# Designing a minibinder for a phage protein

The target is a phage protein from the Terrabacteria group, possibly a single domain of it: MLTLIKLKEDEQVIIYEYIPEDDISNGKGSVTFNKKDAEVIDFSLSEIENEEYFMLYRNKSFSVVRDFIEKQEFPENYKIAWY

The starting minibinder has 94 residues: SHKKLKGLTAKDILEFLDRIYGPTLAEAIAKGKKSLAYEVLETFPQLEFMVKDLGAKAKSVEEFVKILERVVELWAKQFPDFPVRAYYEAFVNQ

The predicted pose of the binder on its target:
């Protein structure tokens, strides 16, 4: 489970926070993208990803936001489920 | 019987990772899913580093088996439509 919430959008930048396992106690992360070229500008890892080899939730958030930029659709929130 | 697991090394795990990387990337490209293809490209070096780092610290075959199982678990979570467990079974039964 992963929920993305839009924090900020302007002409050049899109910022989403992400909530691992929909549980705020896991610590929220964030991802910041350039809307023009879909390049990552910055990110902040969630608490449960700190010092991990693999940033599962950040990486999935990157993928989702790249899809948003490709479609040019930036929902206020978005939920992902793993099966 | 899982014969490969009885003598598992870091080199074997890196070989397995290569075996799942190519088909996962190819499937993403064939489906026209650019964000998924980027995800595969980002995941591979993270797991490669994990295998190398943990493998250098591993002192038993059992520890290498746990590293391989971790690779399978993480790949399955990241790429749920890719049949990584089928690749695992084929690999360990060689």
């Amino acid at each position: 489970m992963l929920t993305l919430i839009k924090l900020k959008e302007d002409e050049q930048v899109i910022i989403y926070e992400y909530i691992p396992e929909d549980d705020i106690s896991n610590g929220k992360g964030s991802v910041t993208f350039n809307k023009k070229d879909a390049e990552v500008i910055d990110f902040s890892l969630s608490e449960i990803e700190n010092e991990e080899y693999f940033m599962l939730y950040r990486n999935k958030s990157f993928s989702v936001v790249r899809d948003f930029i490709e479609k040019q659709e930036f929902p206020e929130n978005y939920k992902i489920a793993w099966y | 019987s899982h014969k490969k697991l009885k003598g598992l090394t870091a080199k074997d795990i890196l070989e397995f990772l290569d075996r799942i990387y190519g088909p996962t990337l190819a499937e993403a490209i064939a489906k026209g899913k650019k964000s998924l293809a980027y995800e595969v490209l980002e995941t591979f070096p993270q797991l490669e580093f994990m295998v190398k780092d943990l493998g250098a610290k591993a002192k038993s075959v059992e520890e290498f088996v746990k590293i391989l199982e971790r690779v399978v678990e993480l790949w399955a979570k990241q790429f749920p439509d890719f049949p990584v467990r089928a690749y695992y079974e084929a690999f360990v039964n060689q």

Every structure and change in binding described here is a computed prediction, not a measurement.

## The middle of the binder's helix 2

The first candidate changes the binder's E to D at position 42, F to Y at position 44 and F to K at position 49. The starting design has no reliably modelled placement, so the old residues have no known partners. Do these mutations help predicted binding, hurt it, or leave it alone?

They help, and this candidate becomes the incumbent. Binder D42 forms a salt bridge with target R66, binder K49 rests against target Y53, and binder Y44 makes no lasting contact. The charge pair and the lysine's long chain against a ring may anchor the helix, but no mutation can be credited separately.

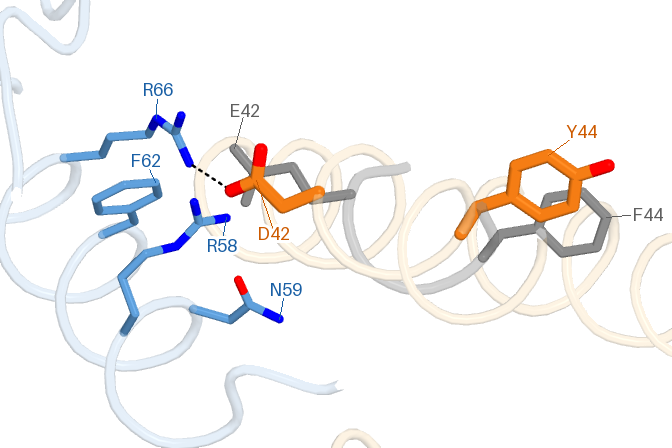
E to D at position 42 and F to Y at position 44 near target R58, N59, F62 and R66, with old side chains gray, new ones orange and target residues blue. The close-ups each come from a single predicted structure, whose polar contacts are dashed; the text follows the consensus of the predictions, so the two can differ.

Binder Y38 lies against target R66. With Y to L at position 38, would you expect a stronger or weaker binder?

Weaker, by prediction, and it has no dependable placement. Leucine probably cannot reproduce the broad, partly polar surface that tyrosine offers an arginine.

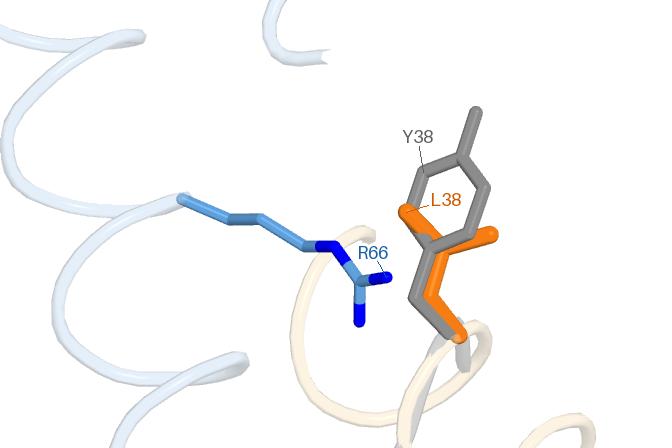
Y to L at position 38, beside target R66.

## Contacts with the target's Y53, F54 and W82

Binder K77, in helix 3, makes a backbone hydrogen bond with target W82. Binder Q78, in the following loop, touches target F54 and has a backbone hydrogen bond with target K60. What is the predicted verdict on K to D at position 77 with Q to L at position 78?

Very unfavorable: much weaker predicted binding, with no clear docking position. Backbone bonds can survive a side-chain swap, so the cause may be a shifted loop or the reversed charge.

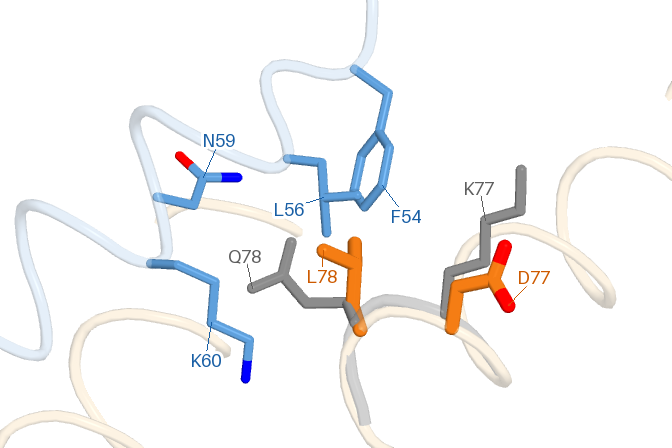
K to D at position 77 and Q to L at position 78, overlaid on the incumbent's pose near target F54, L56, N59 and K60.

Binder D42 pairs with target R66, while binder K49 and D53 both lean on target Y53, the aspartate also hydrogen bonding to it. How would you rate D to L at position 42, K to R at position 49 and D to N at position 53?

They hurt predicted binding badly, and the placement becomes uncertain. Leucine cannot form the salt bridge, a plausible cause, though the two milder swaps may contribute.

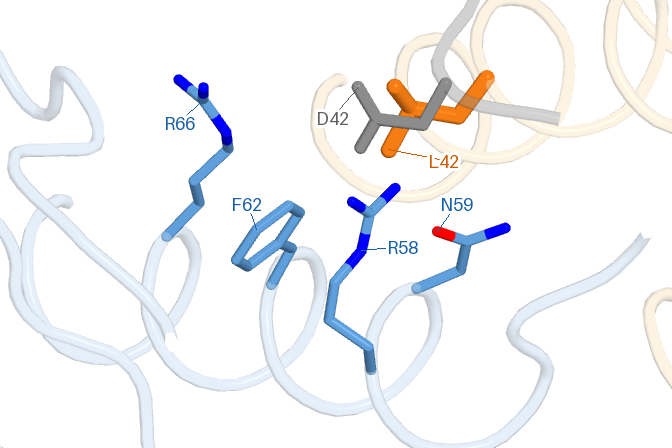
D to L at position 42, near target R58, N59, F62 and R66.

Binder T43 touches target F54, and binder D53 bonds to target Y53. Binder Q46 lies against target M55, hydrogen bonding to its backbone and to target N59. Do T to V at position 43, Q to R at position 46 and D to E at position 53 suggest a stronger or weaker binder?

Much weaker, in a prediction that settles on no binding mode. Arginine is longer than glutamine and lacks its side-chain acceptor, so it may disrupt those hydrogen bonds, but its effect is not isolated.

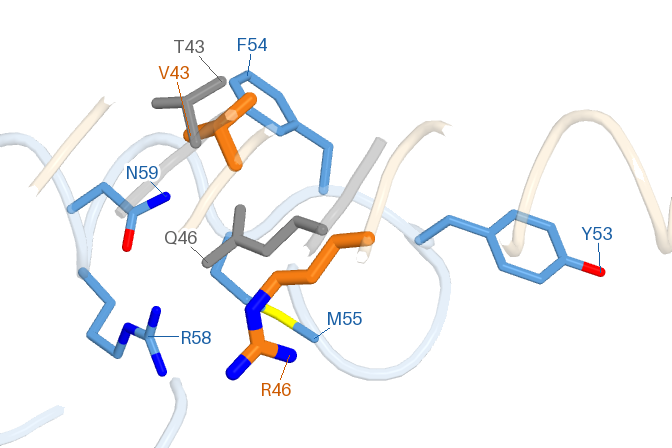
T to V at position 43 and Q to R at position 46, near target Y53, F54, M55 and N59.

Binder Y38 and D42 both meet target R66, and binder T43 meets target F54. What is the computed verdict on Y to M at position 38, D to N at position 42 and T to I at position 43?

Strongly unfavorable, with much weaker predicted binding and no trustworthy pose. Target R66 loses both a ring and a negative partner, and isoleucine may crowd target F54.

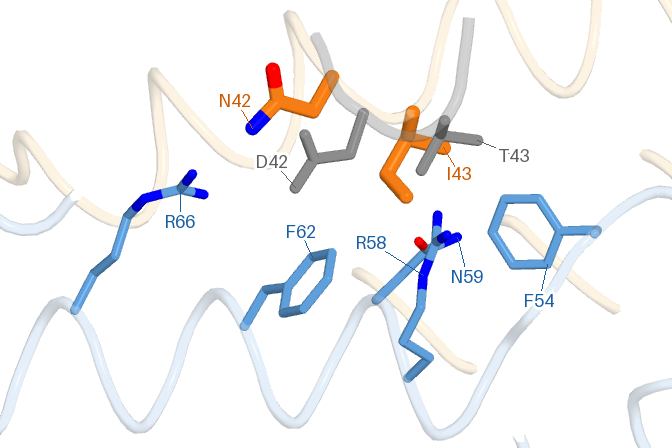
D to N at position 42 and T to I at position 43, near target F54, N59, F62 and R66.

## The target's helix and the loop before it

Binder S35 sits against target S63 and hydrogen bonds to it and to target D67. Binder D42 pairs with target R66, and binder K77 has its backbone bond with target W82. Do S to Y at position 35, D to S at position 42 and K to Y at position 77 help, hurt or make no difference?

They hurt predicted binding greatly, leaving the docking unresolved. Tyrosine may be too large for the serine's place, and the lost charge at position 42 is another possible cause.

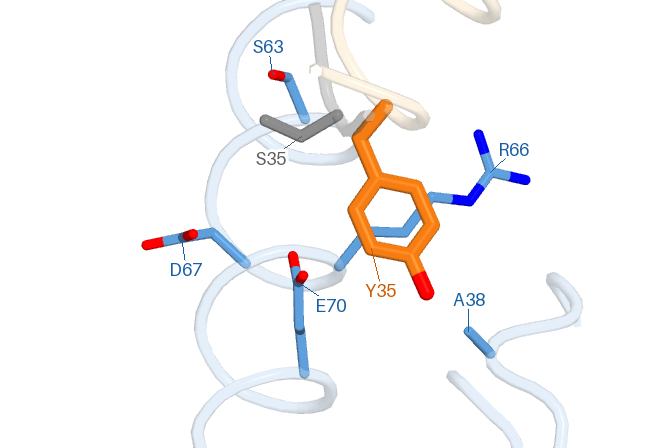
S to Y at position 35, near target S63, R66, D67 and E70.

Binder Y38 rests on target R66. Would Y to F at position 38 give a stronger or weaker binder?

Weaker, the prediction says, with no secure placement. Only the hydroxyl is removed, so a ring alone appears insufficient. Tyrosine shows no hydrogen bond to the target here, and the contacts do not explain the preference.

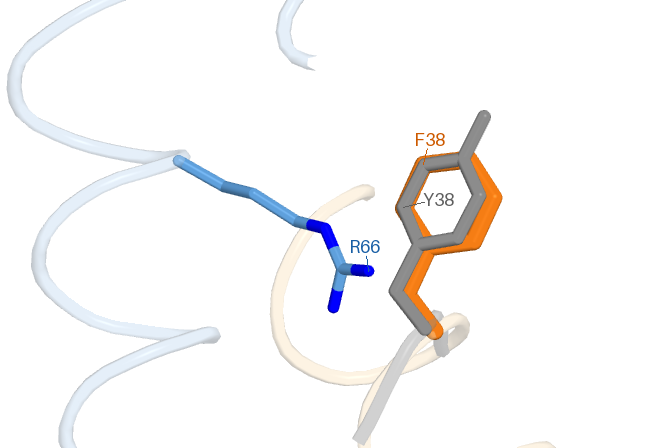
Y to F at position 38, beside target R66.

Binder L74, in helix 3, presses against target F54. What is the predicted verdict on L to E at position 74?

Unfavorable: weaker predicted binding and an uncertain pose. A charged carboxylate is probably a poor substitute for leucine against a nonpolar ring, where it would be partly shielded from water.

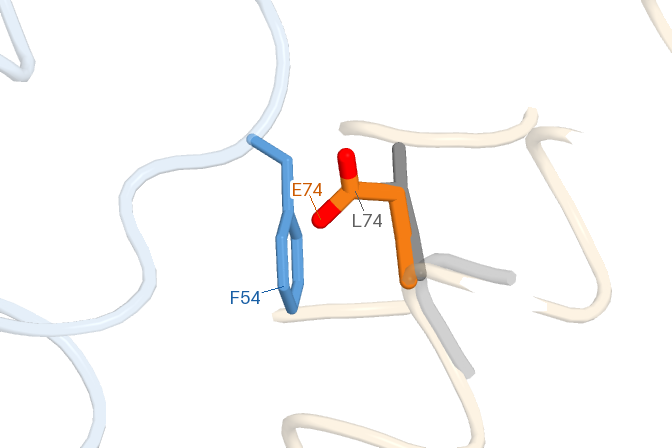
L to E at position 74, beside target F54.

Binder L36 grazes target S63, and binder D53 bonds to target Y53. Binder E39 lies against target K60 and S63, forming a salt bridge with the first and a hydrogen bond with the second. How would you rate L to I at position 36, E to Y at position 39 and D to E at position 53?

They hurt predicted binding, and no reliable pose emerges. Losing the charge that complements target K60 is a likely reason, though the other mutations could share responsibility.

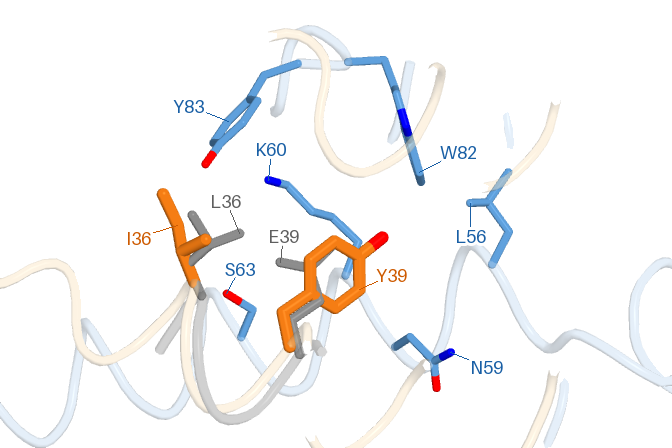
L to I at position 36 and E to Y at position 39, near target N59, K60, S63 and W82.

Binder K34 has no consistent partner, binder M50 touches target Y53, and binder L74 touches target F54. With K to W at position 34, M to E at position 50 and L to F at position 74, is the expected binder stronger or weaker?

Much weaker, and its placement is unclear. Glutamate puts a charge where methionine covers a ring, and phenylalanine may not fit the leucine's space. The tryptophan's role is unknown.

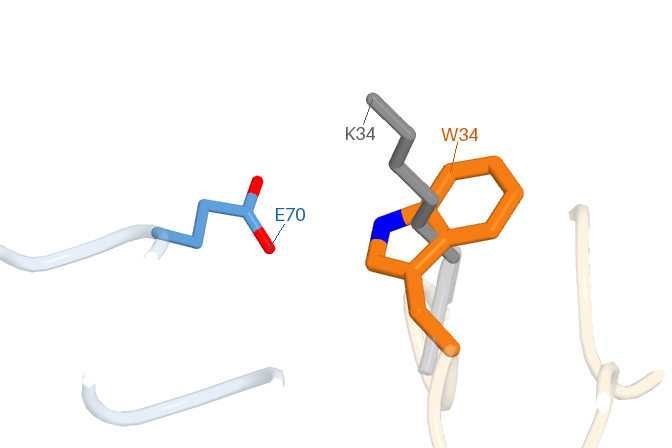
K to W at position 34, overlaid on the incumbent's pose near target E70.

Binder E39 engages target K60 and S63, binder Q46 bonds to target M55 and N59, and binder L54 contacts target Y53. What is the computed verdict on E to R at position 39, Q to R at position 46 and L to Y at position 54?

Very unfavorable: far weaker predicted binding, without a credible pose. Both arginines approach a target helix that already carries R58 and K60, so repulsion is plausible, as is crowding by the tyrosine.

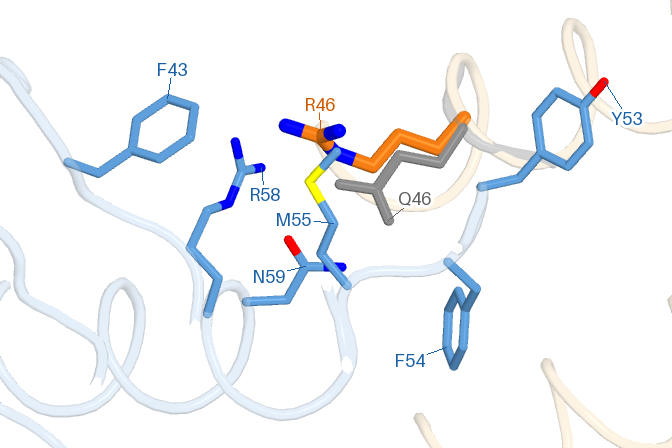
Q to R at position 46, overlaid on the incumbent's pose near target Y53, F54, M55, R58 and N59.

Binder Y38 and D42 share target R66. Are Y to G at position 38 and D to N at position 42 helpful, harmful or neutral?

Very harmful to predicted binding, with the docking left in doubt. Glycine removes the ring and may loosen the helix, while asparagine keeps roughly the aspartate's shape without its charge.

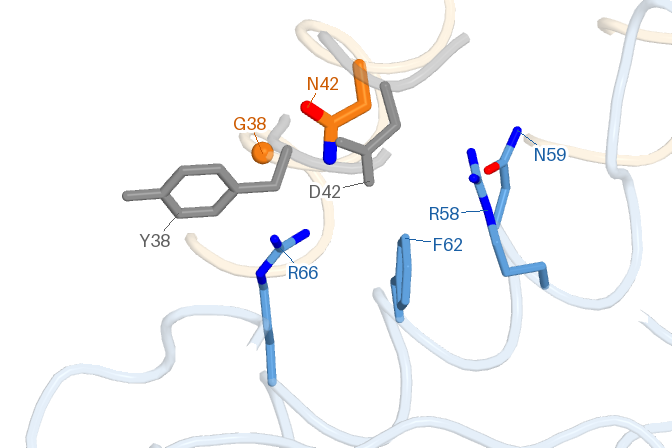
Y to G at position 38 and D to N at position 42, near target N59, F62 and R66.

Binder E39 and D42 form salt bridges with target K60 and R66, respectively. Would E to L at position 39 and D to Q at position 42 make a stronger or weaker binder?

A much weaker one is predicted, with no settled placement. Neither replacement is charged, which suggests that this basic stretch of the target favors acidic partners.

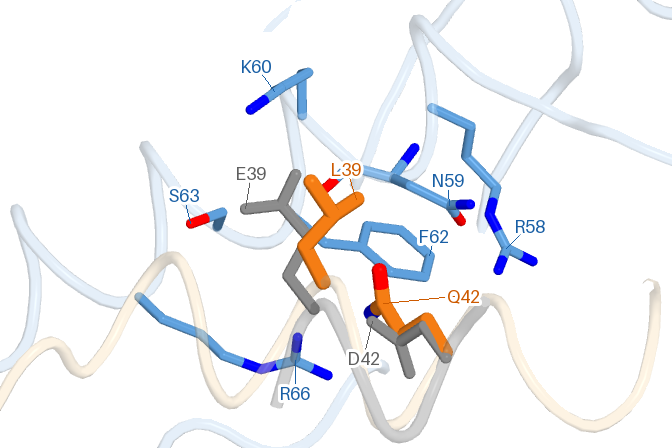
E to L at position 39 and D to Q at position 42, overlaid on the incumbent's pose near target K60, S63 and R66.

## Around the target's F54 and S63

Binder T43 sits against target F54. What is the predicted verdict on T to A at position 43?

Highly favorable: much stronger predicted binding, and this candidate becomes the incumbent. Alanine keeps the contact with target F54, and binder Q46 now reaches that ring too. The small, helix-friendly residue may let the surfaces fit more closely. This is consistent with the weaker predictions for candidates carrying valine or isoleucine here, although those have other mutations.

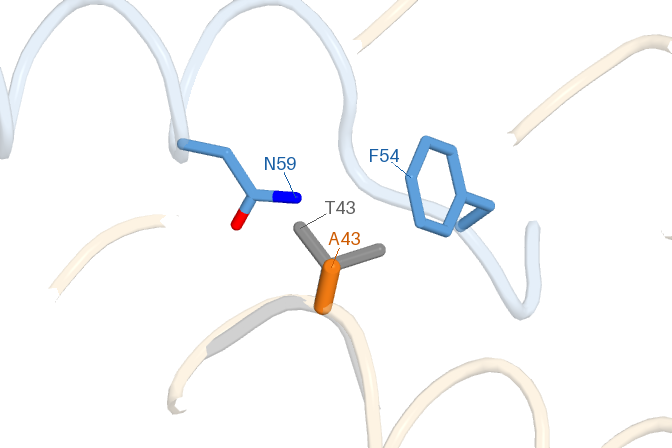
T to A at position 43, near target F54 and N59.

Binder E39 engages target K60 and S63, and binder L74 meets target F54. How would you rate E to T at position 39 with L to T at position 74?

They hurt predicted binding severely, and the pose is no longer dependable. Threonine cannot supply the salt bridge or match leucine's nonpolar reach, and two such branched residues may also strain their helices.

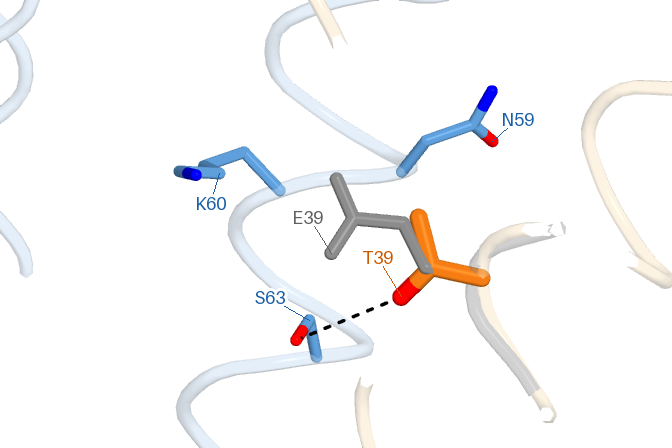
E to T at position 39, near target N59, K60 and S63.

Binder L36 only brushes target S63, and binder E48 has no regular partner. With L to G at position 36 and E to Q at position 48, would you expect a stronger or weaker binder?

Stronger, by prediction, so this candidate becomes the incumbent. Binder G36 still just brushes target S63 and binder Q48 stays out of steady contact, but binder K33 gains a salt bridge with target D67. Glycine may let the nearby loop shift, though the effects of the two mutations cannot be separated.

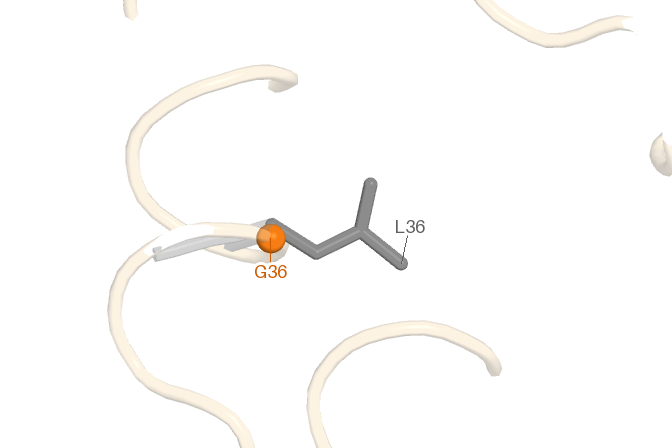
L to G at position 36, with no target residue close enough to be drawn.

## What the target wants from a binder

The best design overall is this last incumbent: SHKKLKGLTAKDILEFLDRIYGPTLAEAIAKGKKSGAYEVLDAYPQLQKMVKDLGAKAKSVEEFVKILERVVELWAKQFPDFPVRAYYEAFVNQ

It carries G36, D42, A43, Y44, Q48 and K49. Its interface is modelled with confidence, and its predicted binding is far better than that of the starting design.

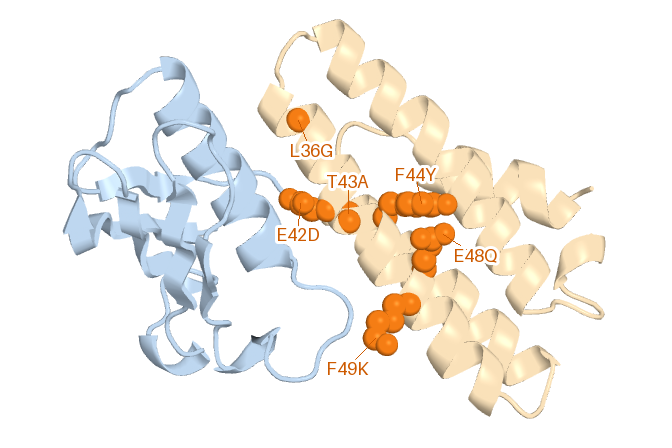
The whole final complex, with the target pale blue, the binder pale orange and side chains that differ from the start as orange spheres.

Along the target's helix, the predictions favor complementary charges: binder E39 for target K60, binder D42 for target R66, and binder K33 for target D67. They also favor tyrosine at binder position 38, over both leucine and phenylalanine. Binder S35 supplies a small hydrogen-bonding side chain for target D67, and binder Q46 a neutral amide for target M55 and N59.

At the target's aromatic loop, the predictions favor close nonpolar contact. Target F54 is met by a small alanine at binder position 43 and leucines at positions 47 and 74. Target Y53 is surrounded by binder K49, M50, D53 and L54, while binder K77, Q78 and P80 extend the interface toward target K60 and W82.

The predictions most clearly argue against replacing binder Y38, putting an acid at position 74, or keeping threonine over alanine at position 43. They also discourage removing the acids at binder positions 39 and 42, placing arginine at 46 or adding bulk at 35, though those lessons come only from combined mutations.